Nanobody mutations against a P4Ha_N domain-containing protein from Rhabditida

The binder covered a largely helical surface of the target, a P4Ha_N domain-containing protein from Rhabditida, where aromatic and aliphatic side chains lay beside acidic ones. Every structure and binding change described here was predicted by computation, and none was observed in an experiment.

Target sequence: MIITVDKPLVQEDLTGAAIGLLRLQDTYRLDTKDLADGRIYNDQGNYTFTAGDCFEVGKAAYHDGDYYHTIMWMEEAKRRLEEEEVPTASISEILEYLSFSLYKQGNLKHALKFVEELYRIG

Starting nanobody: QVQLQESGGGLVQAGGSLRLSCKASGITFSSNTVTWYRQAPGKERELVALIYSKGSKMTVDSVKGRFTISRDNVQNTVYLEMNNLKPEDTAVYYCNAIDSSKGASYWGQGTQVTVSS

The predicted pose of the binder on its target:
């Protein structure tokens, strides 16, 4: 059996992979940036996550009620989005997940800073 | 063109209740984040409550348990139900909607709420 990488994935496959990654991260207390860089411990994988990839992991955490990892992955998505010439994620959606997840954790002050960023038009 | 119209403000005794409405034309509230802000004389505008595009709700600590935000997609209207009102709730209340596709926001003209002791 030959396993082919770089095949297109359907949304269900991405969600399942994200949940698996989150379980691995939680079990072994892995660093979000390292995982997004394709690193598990000292092993470097063959890919680096886009802002969109980080966003999908964060969204999977959110729907699982895991606000802690939602915040971690959405912050990473936001950081990577700033470096992308062609955006792979929406800043407004990232900020909505960030602000609400912080609010759910009781951190209203930090949540409001991200809400202000959403409304920084006037 | 986008227009937001607040209504439902007025004079009320402490402990009383009011329901504010924000009705929109030119945008569809069911797909936008909508926020209630208030501004007392001489103070900065502050967020009170918001309802996200996906329906989740946030309220600030000073009004938690007293104020409730809701959305009626049929009437394209967002409400702020205010109970157990206090004199410090006295302010002009504004609704705001954000068009996330453009990063632009729209404001209503405001409705005055005055709570007497």
């Amino acid at each position: 059996m030959i396993i082919t990488v770089d095949k297109p994935l359907v949304q269900e496959d991405l969600t399942g992979a994200a949940i698996g990654l989150l379980r691995l991260q939680d079990t072994y207390r892995l660093d979000t940036k390292d995982l997004a860089d394709g690193r598990i411990y000292n092993d470097q994988g063959n890919y680096t996550f886009t802002a969109g990839d980080c966003f999908e992991v964060g969204k999977a955490a959110y729907h699982d009620g895991d606000y802690y990892h939602t915040i971690m992955w959405m912050e990473e998505a936001k950081r990577r989005l700033e470096e992308e010439e062609v955006p792979t994620a929406s800043i407004s959606e990232i900020l909505e997940y960030l602000s609400f997840s912080l609010y759910k954790q009781g951190n209203l002050k930090h949540a409001l800073k991200f809400v202000e960023e959403l409304y920084r038009i006037g | 063109q986008v227009q937001l119209q607040e209504s439902g403000g007025g004079l009320v005794q402490a402990g009383g209740s009011l329901r504010l409405s924000c009705k929109a034309s030119g945008i569809t509230f069911s797909s936008n984040t909508v926020t209630w802000y208030r501004q007392a004389p001489g103070k900065e505008r502050e967020l009170v409550a918001l309802i996200y595009s996906k329906g989740s709700k946030m309220t600030v600590d000073s009004v938690k348990g007293r104020f409730t935000i809701s959305r009626d997609n049929v009437q394209n209207t967002v409400y702020l139900e205010m109970n157990n009102l206090k004199p410090e709730d006295t302010a002009v209340y504004y609704c705001n909607a954000i068009d996330s596709s453009k990063g632009a926001s729209y404001w209503g003209q405001g409705t005055q709420v005055t709570v007497s002791s």

Residues are numbered sequentially along each chain, with no antibody numbering scheme. At the start, the binder's CDR2 faced the target from E93 to Y103 and also reached V115. CDR1 met the target's E96 and Y119, CDR3 its L118 and Y119, and the framework its L108 and L112. Each trial mutated the template, meaning the best design so far, and was compared with it.

In trial 1, putting L50Y/T59I into the binder's CDR2 lowered predicted affinity. L50 had rested against the target's V115, while T59 had only grazed its Y103. A tyrosine may have been too large for the space beside V115, but the variant could not be placed reliably, and neither mutation was tested alone.

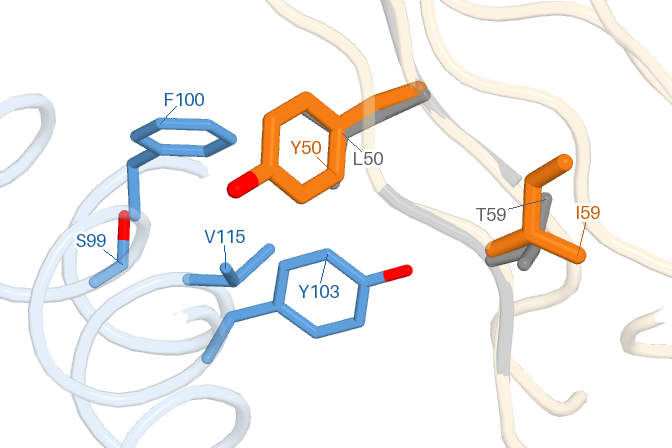
L50Y/T59I laid onto the template's pose near the target's S99, F100, Y103 and V115, with old side chains gray, new ones orange and target residues blue. Each close-up shows one of several predicted models, with close polar atoms joined by dashes; the discussion ignores those that don't recur across predictions.

In trial 2, T33L/S53V yielded a binder expected to grip the target less firmly than the template. T33 in CDR1 and S53 in CDR2 had both hydrogen-bonded to the target's E96. The variant's position was uncertain, but removing both hydroxyls plausibly left that carboxylate short of partners.

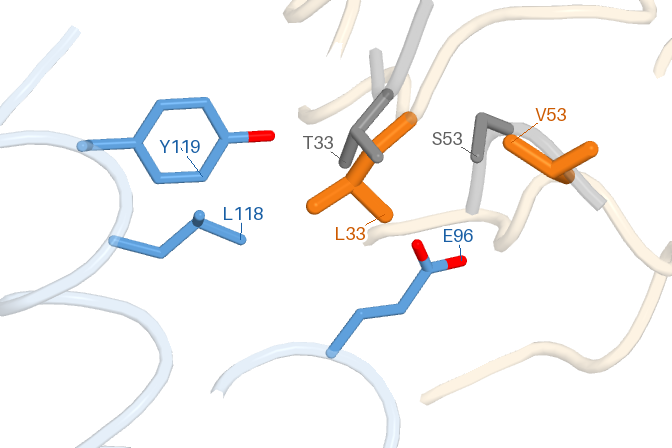
T33L/S53V with the target's E96, L118 and Y119.

In trial 3, the K54I/S56G variant was modelled to bind more tightly than the template. In CDR2, K54 had formed a salt bridge with the target's E93 and leaned on its Y97, whereas I54 lay against E96 and Y97. G56 kept little of the serine's contact with the target's F100. The binder's Y52 also settled against S99, and its M58 against L108 and L112. Closer nonpolar packing may have outweighed the lost salt bridge. Both mutations entered the template.

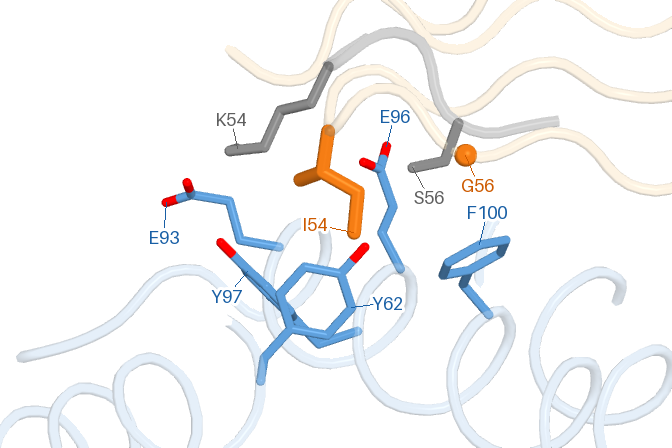
K54I/S56G with the target's Y62, E93, E96, Y97 and F100.

In trial 4, predicted binding for Y52H/S53A was far weaker than the template's. The binder's Y52 had spanned the target's E96, S99 and F100 and hydrogen-bonded to S99, while S53 had held E96 through both backbone and side chain. No dependable structure emerged. Histidine is a smaller, more polar ring and alanine has no hydroxyl, so both sites may have suffered.

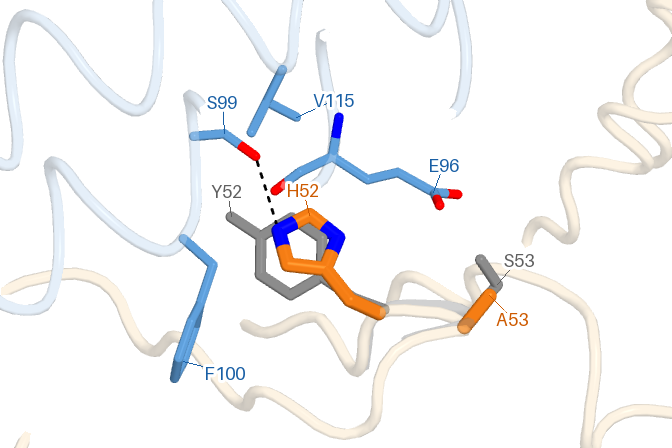
Y52H/S53A with the target's E96, S99, F100 and V115.

In trial 5, T35V/G56V left computed affinity greatly diminished. In the template, T35 in CDR1 had no consistent partner and G56 only brushed the target's F100. Those slight contacts did not explain the loss, and the variant's placement was unreliable. A branched valine may have crowded a spot that suited glycine.

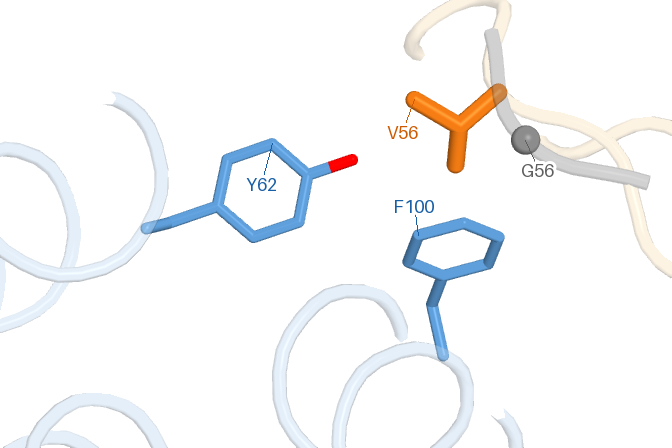
G56V with the target's Y62 and F100.

In trial 6, G103K was predicted to be a stronger binder than the template. This CDR3 position only skimmed the target's I121 and G122, before and after, so direct contacts did not account for the gain. Elsewhere, the binder's I54 and T59 gained backbone hydrogen bonds to the target's E96 and Y103, respectively, while its S105 left G122. Replacing a flexible glycine may have steadied the loop. G103K was carried forward.

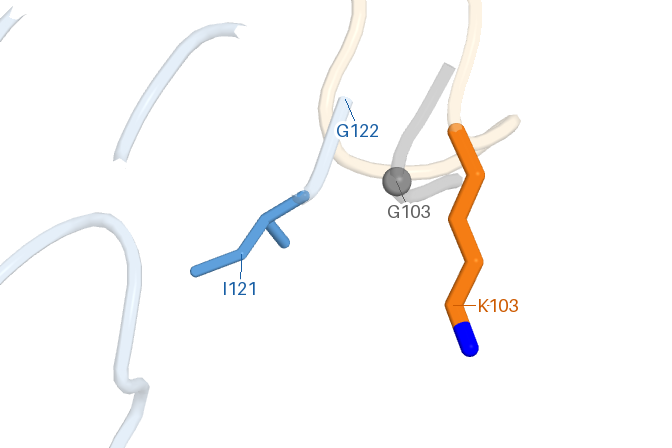
G103K with the target's I121 and G122.

In trial 7, modelled affinity held about level when S100K was put into CDR3. The serine had made marginal contact with the target's S92 and L118. The longer lysine rested on S92 but formed no salt bridge with the nearby acidic residues, and the binder's S105 met Y119. The template kept its serine.

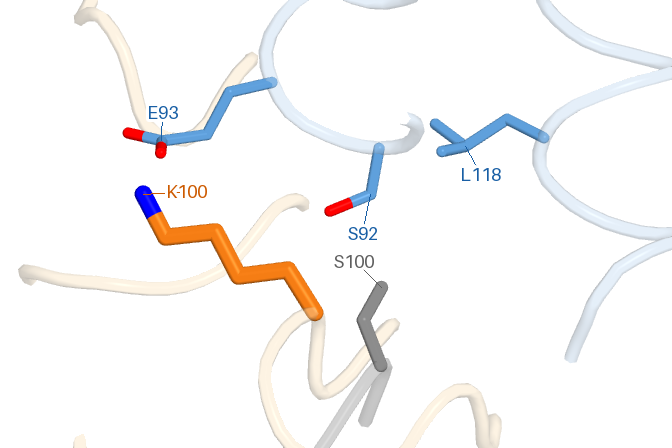
S100K with the target's S92, E93 and L118.

In trial 8, T33V/S53T gave a binder predicted to hold the target more firmly than the template. V33 traded a hydrogen bond to the target's E96 for nonpolar contact with it. T53 kept the serine's backbone and side-chain hydrogen bonds to E96 and also pressed against it, and the binder's I54 reached the target's Y62. Unlike trial 2, this pair retained a hydroxyl at 53, suggesting that E96 could accept nonpolar neighbors while that bond remained. Both mutations were kept.

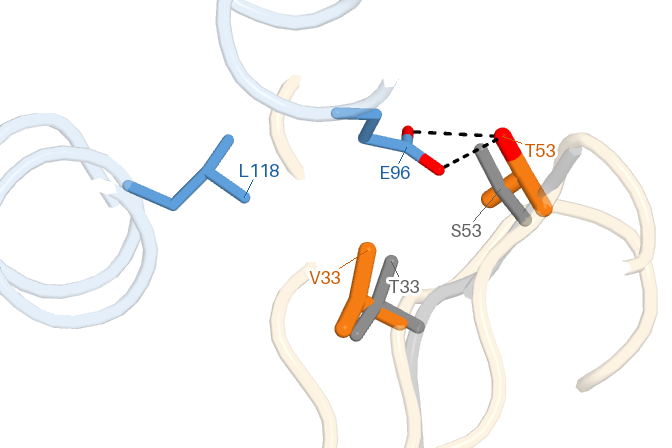
T33V/S53T with the target's E96 and L118.

In trial 9, the modelled Y52F/A104V complex was about as tight as the template's. F52 gave up the hydrogen bond to the target's S99 but still covered E96, S99 and F100, and added V115. In CDR3, V104 stayed as peripheral to the target's G122 as alanine had been. The binder's M58 gained V115 and lost L108. The tyrosine hydroxyl appeared dispensable, but the template stayed as it was.

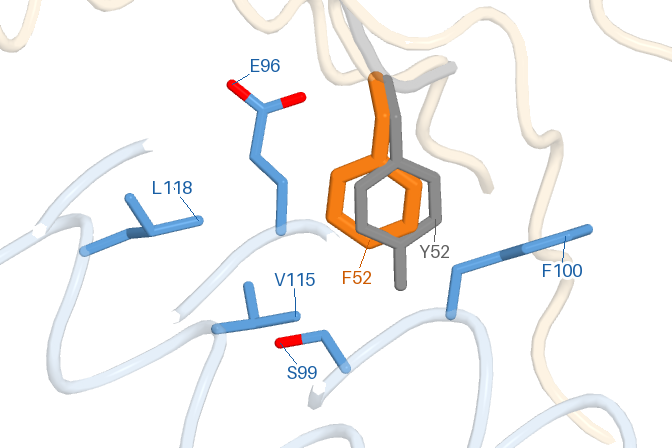
Y52F with the target's E96, S99, F100, V115 and L118.

In trial 10, binding for Y52F/I98F was expected to be stronger than the template's. F52 again exchanged its hydrogen bond for contact with the target's V115. In CDR3, F98 kept the isoleucine's contacts with the target's L118 and Y119 and extended to G122, while framework D61 met the target's L108. Comparison with trial 9 hinted that the broader ring at 98 helped, though I98F was never tested alone. Both mutations joined the template.

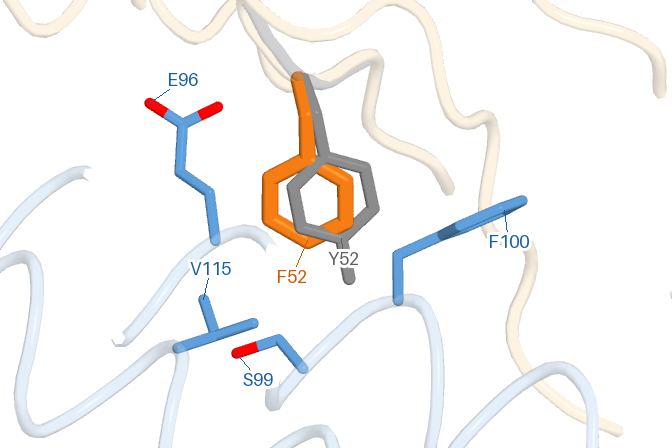
Y52F with the target's E96, S99, F100 and V115.

In trial 11, K103S retained about the template's predicted affinity. The binder's K103 by then lay along the target's I121 and G122, and serine kept only the G122 contact. Neither the charge nor the length of lysine seemed essential, which fitted the idea that losing glycine had mattered in trial 6. K103 remained in the template.

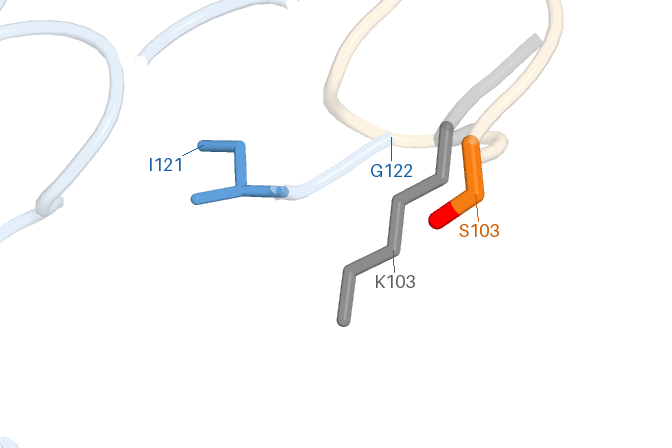
K103S with the target's I121 and G122.

In trial 12, I54L was computed to be a weaker binder than the template. Leucine still touched the target's E96 and Y97 but lost Y62 and the backbone hydrogen bond to E96, and the binder's D61 left L108. The two side chains are isomers, so the site probably favored isoleucine's shape, which branches closer to the backbone.

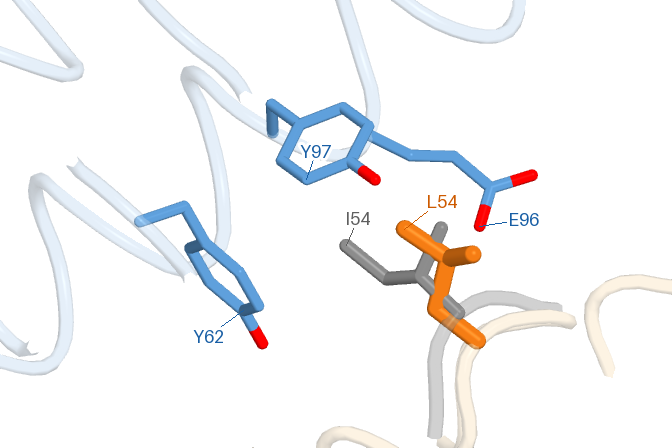
I54L with the target's Y62, E96 and Y97.

In trial 13, introducing K57T/F98L left predicted affinity about unchanged. Position 57 in CDR2 stayed at the fringe of the target's F100 and Y103. L98 kept the target's L118 and Y119 but fell short of G122. The binder's N96 gained packing and a hydrogen bond with Y119, perhaps offsetting the loss of its D61 contact with L108 and its S100 hydrogen bond to S92. A ring at 98 thus appeared optional. Neither mutation was kept.

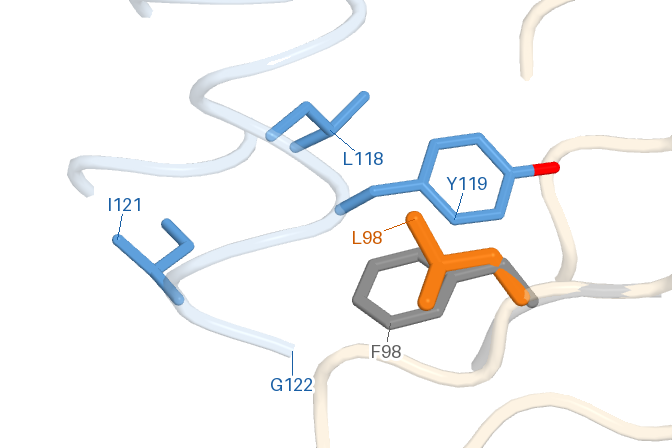
F98L with the target's L118, Y119, I121 and G122.

In trial 14, T35D/I54T produced a binder modelled to grip far less firmly than the template. D35 hydrogen-bonded to the target's Y119, as T35 did in this template. The smaller, polar T54 hardly reached the target's Y62, E96 and Y97 and lost the backbone bond to E96. The binder shifted, and its framework L47 left the target's L112. Lost nonpolar bulk at 54 was a likely cause, although the new charge at 35 could also have contributed.

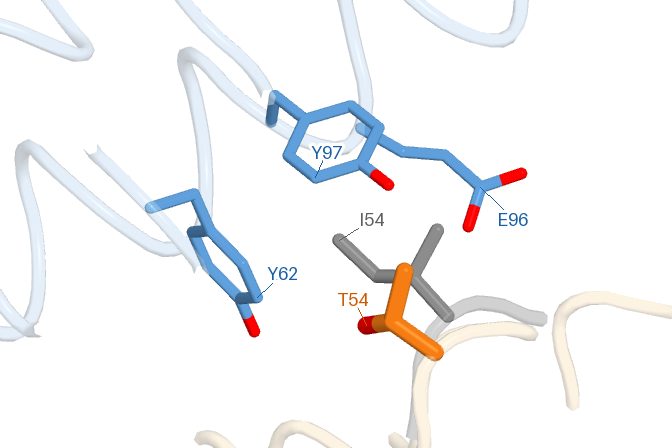
I54T with the target's Y62, E96 and Y97.

In trial 15, the S100H/K103F variant was predicted to bind less tightly than the template. In CDR3, H100 kept the hydrogen bond to the target's S92, added one to E96 and lay against S92, E93 and E96. F103 kept the target's I121 and exchanged G122 for I91. The binder's V33, I54 and N96 also gained contacts, while its F52 lost V115. The mostly richer contacts did not explain the decline.

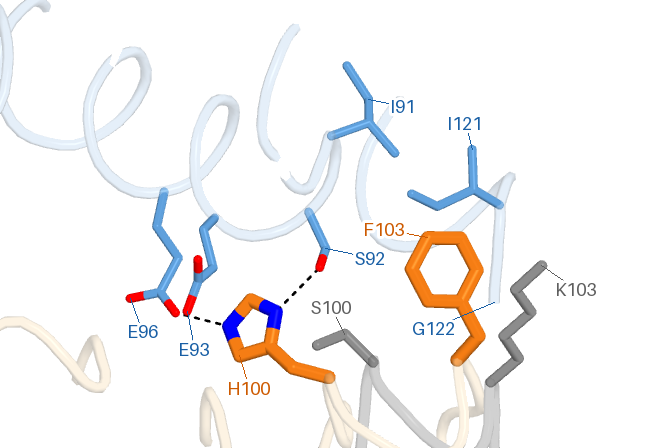
S100H/K103F with the target's I91, S92, E93, E96, I121 and G122.

In trial 16, expected binding for F52L/N96V was weaker than the template's. L52 kept the target's E96 and F100 but no longer reached S99 or V115. In CDR3, V96 rested on the target's Y119, which asparagine had only grazed. Other contacts rearranged, with gains around the target's L118, Y119 and I121 and losses at its Y62, S92 and G122. Leucine may have filled the site at 52 less well than a six-membered ring.

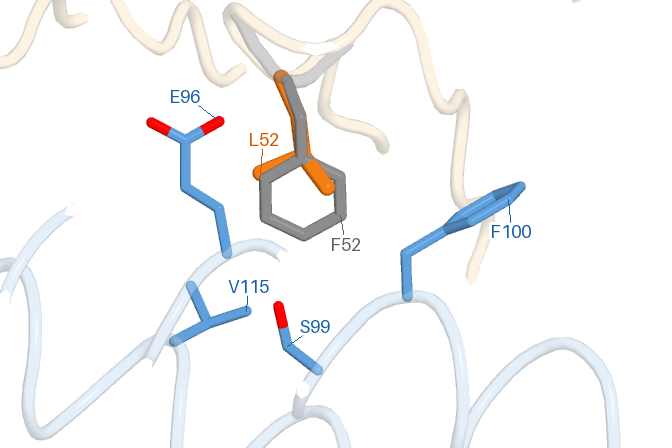
F52L with the target's E96, S99, F100 and V115.

In trial 17, G56L/T59A sharply reduced computed affinity. In CDR2, L56 pressed against the target's Y62 and F100, where glycine had made little contact. A59 kept the backbone hydrogen bond to the target's Y103 but lost the side-chain one. The binder's K64 gained Y103, while V33, I54 and D61 lost their packing with E96, Y62 and L108, respectively. Leucine may have displaced its neighbors, though the missing hydroxyl could share the blame.

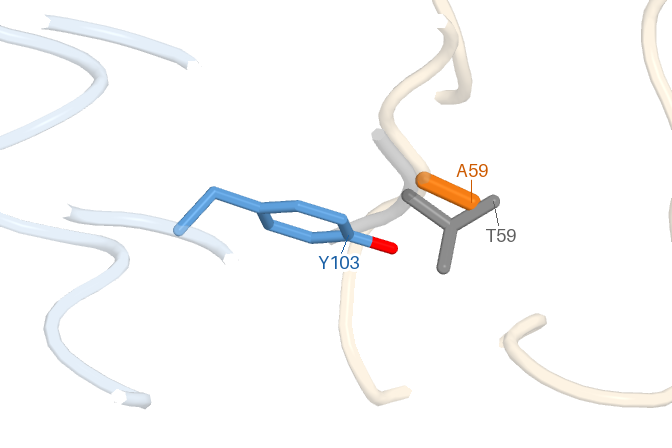
T59A with the target's Y103.

In trial 18, T53A was predicted to be a weaker binder than the template. Alanine preserved the backbone hydrogen bond to the target's E96 but lost threonine's side-chain bond and packing there. As a lone mutation, it supported the reading from trials 2 and 4 that the side chain at 53 helped hold this glutamate.

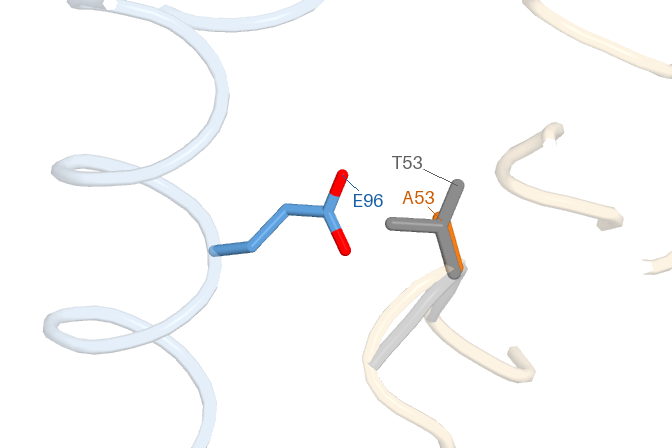
T53A with the target's E96.

In trial 19, putting G56W/K103Y into the binder made predicted affinity fall steeply. Large rings replaced G56, at the edge of the target's F100, and K103, beside its I121 and G122. The variant could not be positioned with any certainty. Crowding was plausible at either site, given trials 5, 15 and 17.

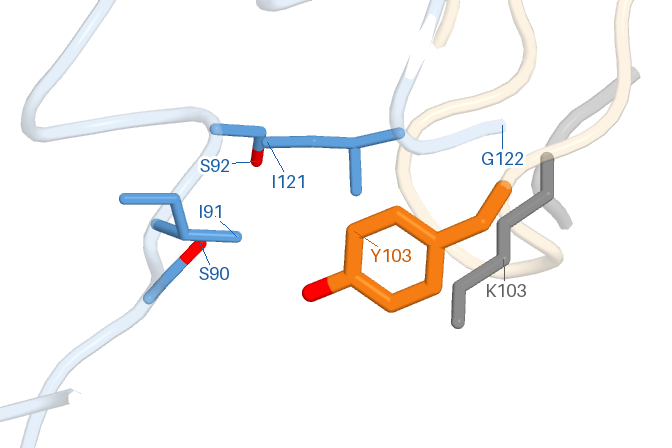
K103Y with the target's S90, I91, S92, I121 and G122.

The best design overall came from trial 10 and carried T33V/Y52F/S53T/K54I/S56G/I98F/G103K. It was predicted to bind far better than the starting nanobody, and its interface was modelled with confidence.

Final nanobody: QVQLQESGGGLVQAGGSLRLSCKASGITFSSNVVTWYRQAPGKERELVALIFTIGGKMTVDSVKGRFTISRDNVQNTVYLEMNNLKPEDTAVYYCNAFDSSKKASYWGQGTQVTVSS

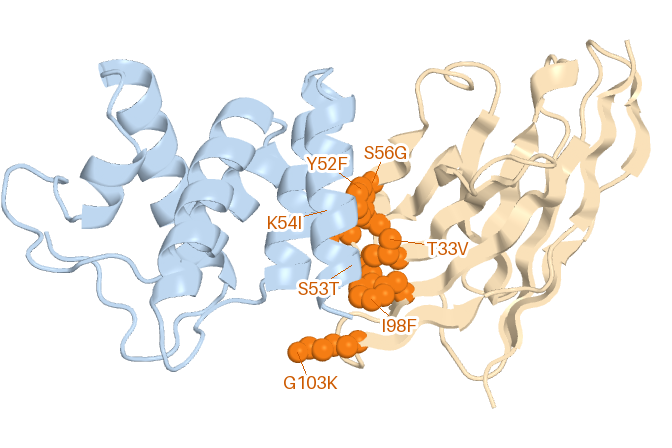
The whole final complex, with the target pale blue, the binder pale orange and side chains that differ from the start as orange spheres.

The predictions favored an interface centered on CDR2 and the target's E96. At binder position 53 they favored a small hydroxyl side chain to bond with that glutamate, with threonine in the best design and valine beside it at 33. They favored isoleucine at 54, against the target's Y62, E96 and Y97, and phenylalanine or tyrosine at 52, across its E96, S99 and F100. The binder's L47, L50 and M58 covered the nonpolar patch formed by the target's L108, L112 and V115, while its T35 and T59 hydrogen-bonded to Y119 and Y103. In CDR3, phenylalanine or leucine at 98 suited the target's L118 and Y119, and lysine or serine served at 103.

The clearest changes to avoid, each predicted to weaken binding on its own, were alanine at 53 and leucine at 54. The predictions also disfavored bulky residues at 56, histidine or leucine at 52, aromatic rings at 103, and replacements of L50, T35 or T59, although all of these were tested only in pairs.